The target is the HTH luxR-type domain of the transcriptional regulatory protein FixJ from Azorhizobium caulinodans.

Target sequence: VGKRIAGLSQRERQVLECLVNGLANKTIAYDLGISPRTVEVYRANVMTKMKAASLPELVRMALLAG

Starting minibinder sequence: MNPLRRSAARLLREADRLLREYKRLAARREGTEDGPDLEEIVRGAARYSERRKRRAAEPGGATAEEVAVAQIHKNNLETMIRALQ

Co-folded model of the target and the binder:
């Protein structure tokens, strides 16, 4: 899991951090200066790289790595 | 070709098709403030797909886990396409 996090881009890590902290897509979009649609794309992409089938699984993986 | 290798290959071919569709949708947003992020995602997804193909082609690489990973990749590409439609 830590190796998968290391493979994320800076932007992808920012999105992962926001998801772990429970931020809604609109809040993430505002913080990163992108649209909520693009946040949804990032979520899916981060889940793929982390081999997570769901958001709860992704969050659990990220917390265990920490 | 064993069933796991066949399944992984099919899923990754479908993922390639979906990636081409995603790329077309992302290109429509070129020049917007979202464009650079969407383009970087295209490149990353393409690299990821190539890694999965190489892994599945290795001796013993087409495991049940690798098939599951390919399925996740395909499903997430579908989600990405829906987000941009």
């Amino acid at each position: 899991v830590g190796k998968r996090i290391a493979g994320l881009s800076q932007r992808e890590r920012q999105v992962l951090e926001c998801l772990v902290n429970g931020l809604a897509n609109k809040t993430i979009a505002y913080d990163l200066g992108i649209s909520p649609r693009t946040v949804e794309v990032y979520r899916a992409n981060v889940m793929t790289k982390m081999k997570a089938a769901s958001l709860p699984e992704l969050v659990r993986m990220a917390l265990l790595a920490g | 070709m064993n069933p796991l290798r066949r399944s992984a290959a099919r899923l990754l071919r479908e993922a390639d098709r979906l990636l081409r569709e995603y790329k077309r949708l992302a290109a429509r947003r070129e020049g917007t403030e979202d464009g650079p992020d969407l383009e970087e995602i295209v490149r990353g997804a393409a690299r990821y797909s190539e890694r999965r193909k190489r892994r599945a082609a290795e001796p013993g690489g087409a495991t049940a886990e690798e098939v599951a990973v390919a399925q996740i990749h395909k499903n997430n590409l579908e989600t990405m396409i829906r987000a941009l439609q």

All structures and binding outcomes described here are computed predictions, not measurements.

## Variant 1: L38R and I41V

The L38R and I41V substitutions are predicted to compromise affinity severely. In the starting binder, both positions lie on helix 2, where L38 rests against target T38 and V41, and I41 against target V41, Y42 and N45. The variant cannot be placed reliably on the target. Adding charge to this largely nonpolar patch while shortening a neighbouring side chain probably spoils the fit. The starting design remains the parent sequence, the best so far and the basis for the next variant.

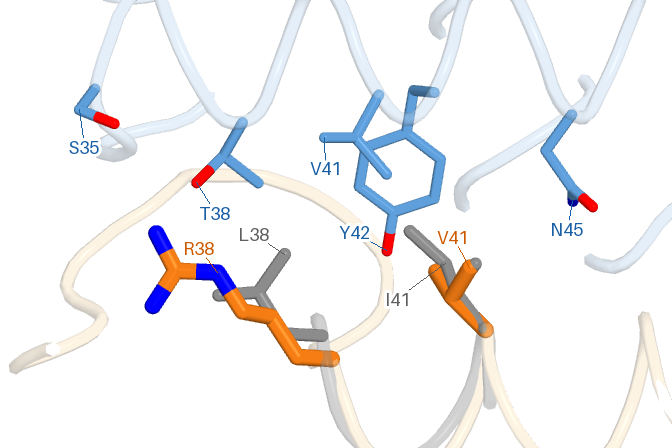
L38R and I41V laid onto the parent's pose near target T38, V41, Y42 and N45, with old side chains gray, new ones orange and target residues blue. The close-ups each come from a single predicted structure, whose polar contacts are dashed; some don't hold up in repeat predictions, and the text doesn't count them.

## Variant 2: V69I

Predicted binding after V69I is essentially unchanged. On binder helix 3, valine and isoleucine both lean against target K51, so the extra carbon appears to add little. The parent sequence keeps V69.

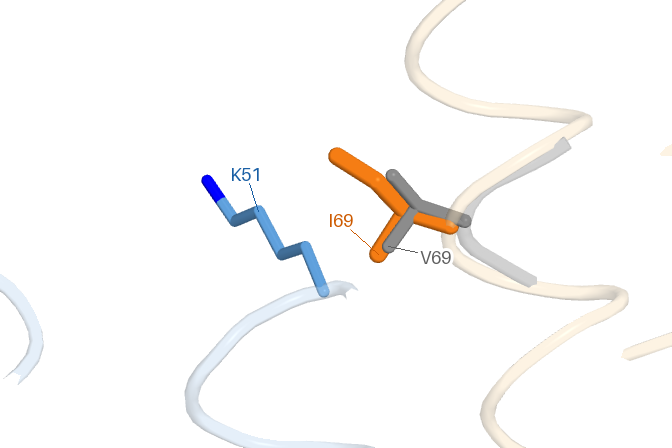
V69I beside target K51.

## Variant 3: D34R and L84G

Compared with the parent sequence, D34R with L84G is modelled as far weaker. Binder D34, on helix 2, hydrogen bonds to target S35 and T38, including the S35 backbone, while binder L84, on helix 3, covers target V41. No dependable bound arrangement emerges. Arginine's side chain cannot accept hydrogen bonds as aspartate's does, and glycine has no side chain to bury, so either could be responsible.

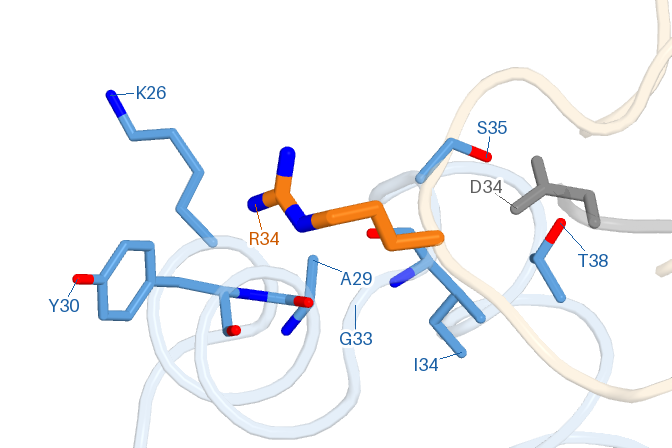
D34R laid onto the parent's pose near target I34, S35 and T38.

## Variant 4: R29E and G44S

The predicted effect of R29E and G44S on binding is a large improvement over the parent sequence. On binder helix 1, R29 holds a positive charge near target R37, whereas E29 forms a salt bridge with it. On binder helix 2, G44 has no lasting contact, but S44 hydrogen bonds to target N45 and K49. Binder Y48 also gains contact with target K49. Both substitutions plausibly help, though their shares cannot be separated, and both are carried forward.

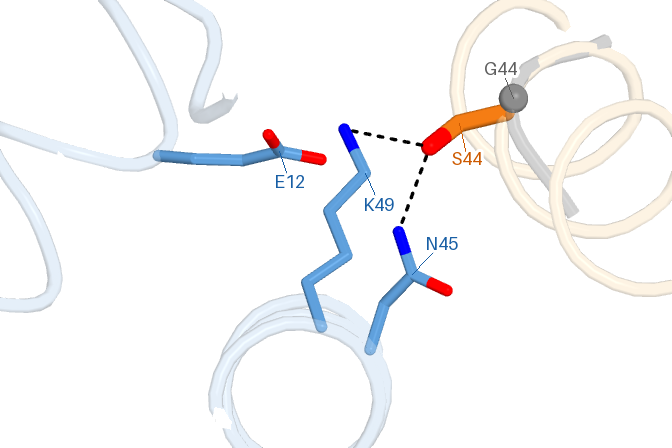
G44S with target E12, N45 and K49.

## Variant 5: D34Q and H73T

The D34Q and H73T substitutions sharply lower computed affinity. In the parent sequence, binder D34 touches target I34 alongside its hydrogen bonds, and binder H73, on helix 3, lies against target T48. The variant's placement is uncertain. Glutamine is longer than aspartate and uncharged, and threonine is shorter than histidine, so both sites may suffer. Neither substitution is kept.

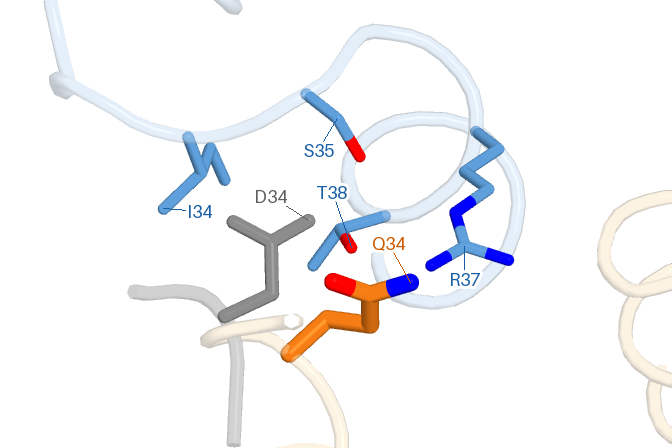
D34Q laid onto the parent's pose near target I34, S35, R37 and T38.

## Variant 6: I72Q and T79V

Binding after I72Q and T79V is expected to be greatly reduced. Along binder helix 3, I72 meets target A52 and A53, and T79 meets target A44. The new contacts cannot be read with confidence. A polar amide may suit the two alanines poorly, but losing the threonine hydroxyl could also matter. The parent sequence stands.

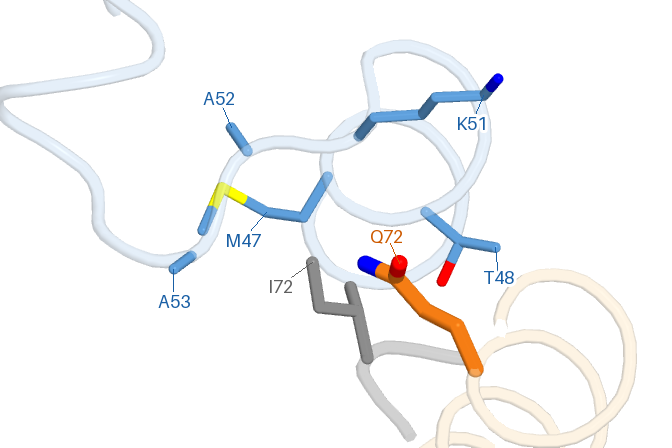
I72Q near target K51, A52 and A53.

## Variant 7: E39R and I41N

Against the parent sequence, E39R with I41N is predicted to bind far more weakly. Binder position 39, on helix 2, has no persistent target contact with either side chain. Binder N41 still reaches target V41 and Y42 but loses N45, and binder D34 slips off target I34. Burying a polar group in place of isoleucine is a likely cost, although an indirect effect of E39R remains possible.

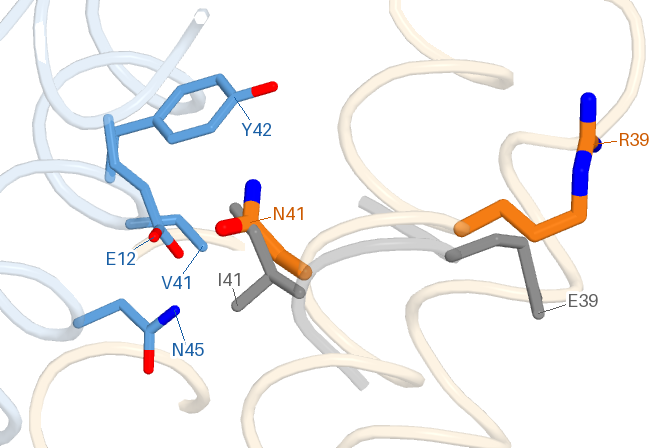
E39R and I41N with target E12, V41, Y42 and N45.

## Variant 8: E33D and A83G

The modelled effect of E33D and A83G is a large reduction in binding. Binder E33, in a loop, only grazes target G33, while binder A83, on helix 3, sits against target E40. The variant has no trustworthy docked position. Glycine removes a contacting methyl group and tends to destabilize helices, which could explain the result, but it is not tested alone.

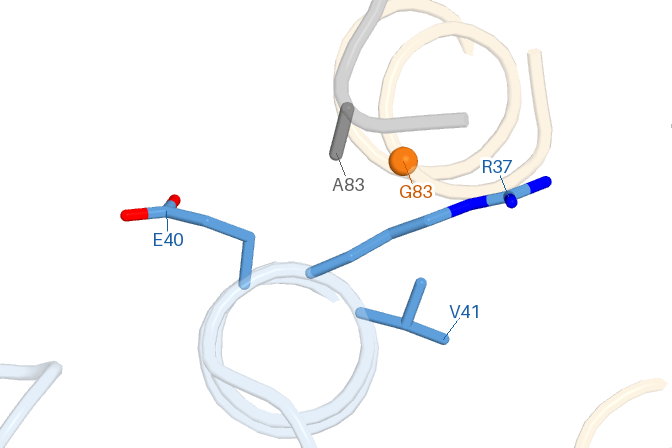
A83G near target R37, E40 and V41.

## Variant 9: I41F and M80T

The I41F and M80T substitutions are expected to cost a great deal of affinity. Binder F41 keeps target V41 and N45 but loses Y42. On binder helix 3, M80 spans target V41 and A44, whereas T80 reaches only V41. Binder D34 also loses contact with target I34. One side chain may be too bulky and the other too short, and neither is kept.

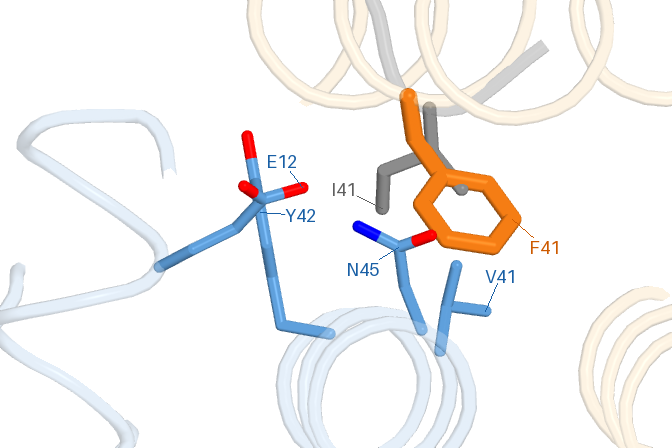
I41F among target V41, Y42 and N45.

## Variant 10: D34W

Computed binding after D34W is much reduced, with no reliable placement on the target. This single substitution shows that changing binder position 34 is enough to do the damage. As with arginine and glutamine, a larger side chain replaces the carboxylate, suggesting that target S35 and T38 favor a compact, negatively charged hydrogen bond acceptor.

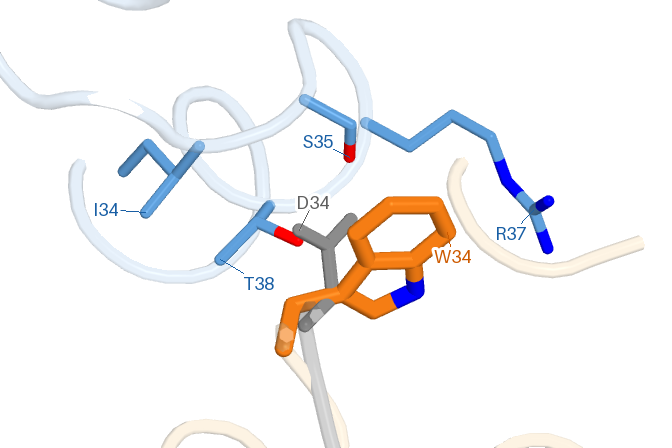
D34W beside target I34, S35, R37 and T38.

## Variant 11: E33R and A68R

Relative to the parent sequence, E33R with A68R gives stronger predicted binding. Where binder E33 only skims target G33, R33 settles against target I34. On binder helix 3, A68 has no stable contact, and R68 just brushes target K51. The added loop packing may account for the gain, but neither substitution is isolated. Both join the parent sequence.

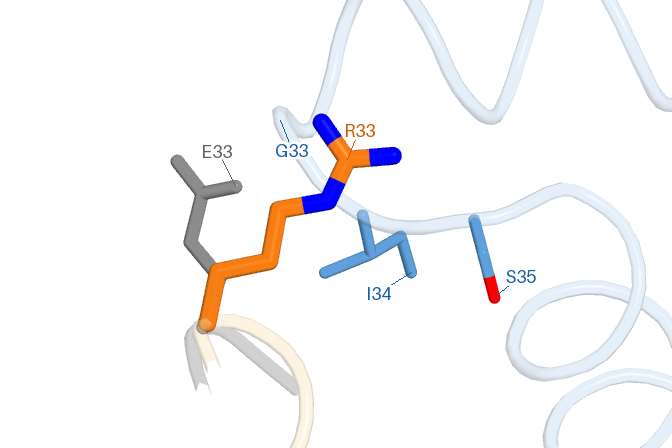
E33R with target G33, I34 and S35.

## Variant 12: I41N

Judged against the new parent sequence, the effect of I41N is a steep drop in predicted binding. Binder I41 bridges target V41, Y42 and N45, and with asparagine no convincing complex forms. This supports the reading of variant 7: the site seems to need a nonpolar side chain. The valine and phenylalanine variants hint that shape matters too, though each carries a second substitution.

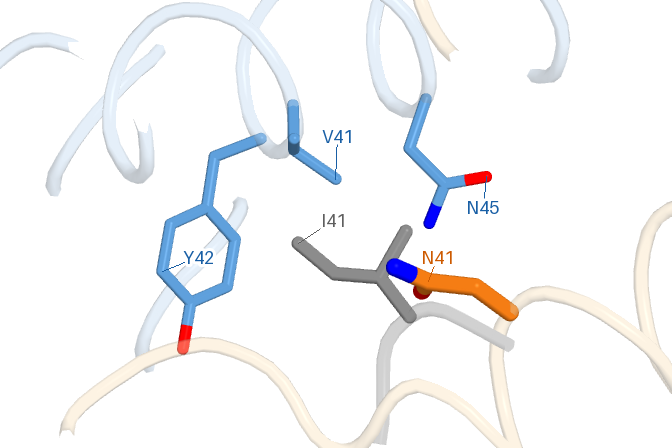
I41N facing target V41, Y42 and N45.

## Variant 13: I72V and L84Q

The I72V and L84Q substitutions heavily compromise modelled affinity. Binder V72 retains target A53 but no longer reaches A52. Binder L84 nestles against target R37 and V41, which Q84 scarcely contacts. Binder D34 also loses target I34, and binder L38 loses target T38 and V41, so weaker packing along helix 3 may loosen helix 2 as well. The parent sequence is retained.

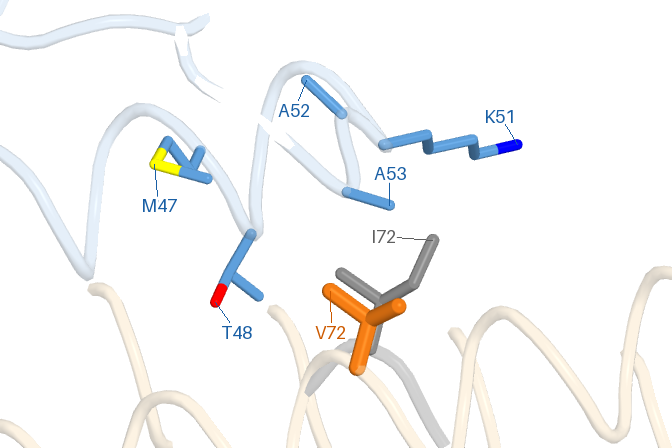
I72V near target K51, A52 and A53.

## Variant 14: Y22F

Binding after Y22F is predicted to improve. On binder helix 1, either ring lies against target V41, and the only contact change is the loss of a hydrogen bond from binder S44 to target E12. The contacts therefore do not explain the gain, though a ring without a hydroxyl may be easier to bury beside valine. Y22F is carried forward.

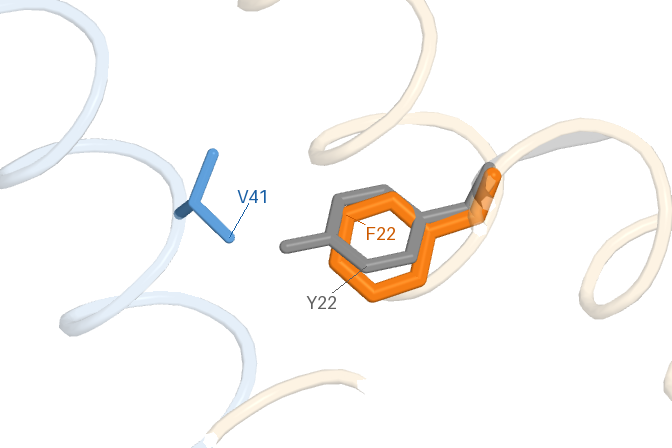
Y22F beside target V41.

## Variant 15: S44T and Y48S

Set against the parent sequence, S44T with Y48S is computed to be weaker. Binder T44 touches target K49 but lacks serine's hydrogen bonds to target N45 and K49. Further along binder helix 2, Y48 covers target T48 and hydrogen bonds to its backbone, while S48 hardly reaches it. Binder R68 gains a hydrogen bond to the backbone of target K51, and binder I72 gains packing with that residue, but these apparently do not compensate.

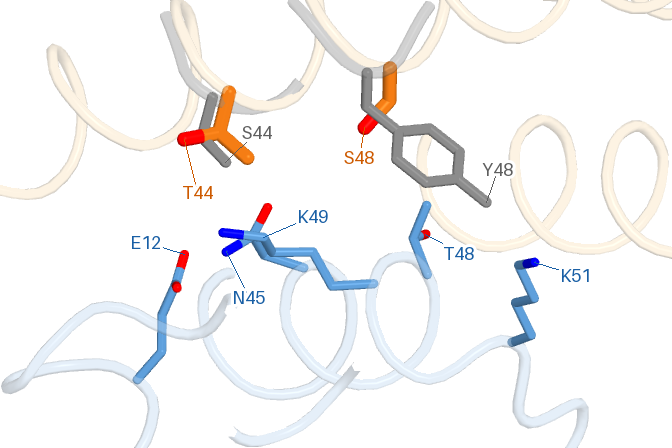
S44T and Y48S with target N45, T48, K49 and K51.

## Variant 16: D37A and L38F

The expected effect of D37A and L38F on binding is a reduction. Binder D37, on helix 2, forms a salt bridge with target R11, hydrogen bonds to target Y42 and lies against target I34 and Y42. Alanine keeps only the Y42 packing, and binder D34 also loses target I34. Binder F38 preserves leucine's contacts with target T38 and V41, so the lost polar interactions are the likelier, though unproven, cause. Neither substitution is kept.

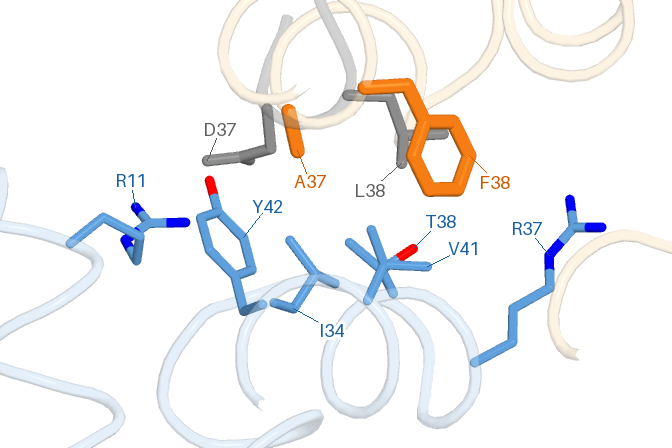
D37A and L38F with target R11, I34, T38, V41 and Y42.

## Variant 17: L38S and A83V

The L38S and A83V substitutions greatly diminish predicted affinity. Binder S38 gives up leucine's contacts with target T38 and V41, while binder V83 presses against target R37 and E40, which alanine only grazes in this parent sequence. The neighbouring binder segment appears to shift: R33 and D34 lose target I34, and D34 loses its bond to the target S35 backbone. Binder P36 now touches target T38, and the backbones of binder D34 and D37 bond to target T38 and Y42, respectively, seemingly without making up the loss.

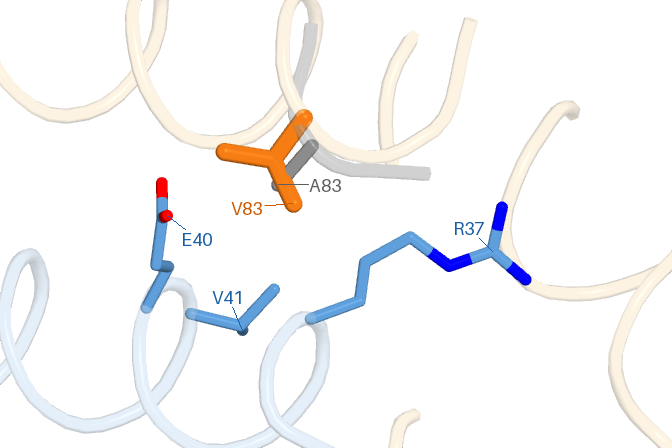
A83V near target R37, E40 and V41.

## The best design and what the target favors

Variant 14 is the best overall. It carries Y22F, R29E, E33R, G44S and A68R, has a confidently modelled interface, and is predicted to bind far better than the starting design.

Final sequence: MNPLRRSAARLLREADRLLREFKRLAAREEGTRDGPDLEEIVRSAARYSERRKRRAAEPGGATAEEVRVAQIHKNNLETMIRALQ

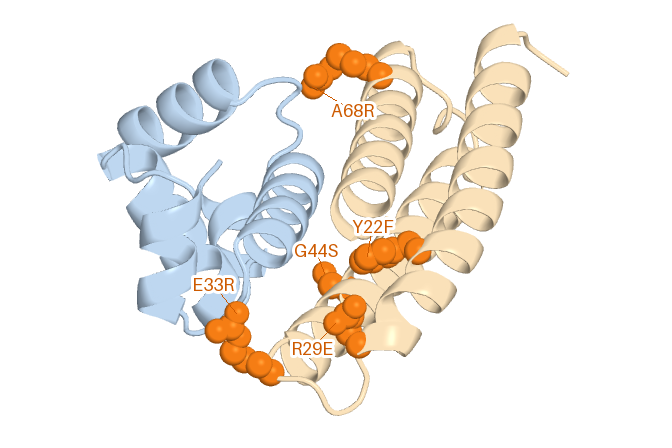
The whole final complex, with the target pale blue, the binder pale orange and side chains that differ from the start as orange spheres.

The predictions favor a nonpolar cluster around target V41, supplied by binder F22, L38, I41, M80 and L84. Single substitutions support phenylalanine over tyrosine at 22 and isoleucine over asparagine at 41. Evidence for the others comes from paired substitutions, as does that for binder I72 against target A52 and A53.

Around this cluster, they favor matched polar partners: binder D34 for target S35 and T38, binder D37 for target R11 and Y42, binder E29 for target R37, binder S44 for target N45 and K49, and binder Y48 for target T48. Of these, only D34 is tested alone. Arginines at binder positions 33 and 68 help as a pair, and position 69 accepts valine or isoleucine.

The predictions argue against making the cluster polar or charged, shortening side chains that span several target residues, placing positive charge at binder position 29 beside target R37, and replacing binder D34 with a larger residue that lacks its carboxylate.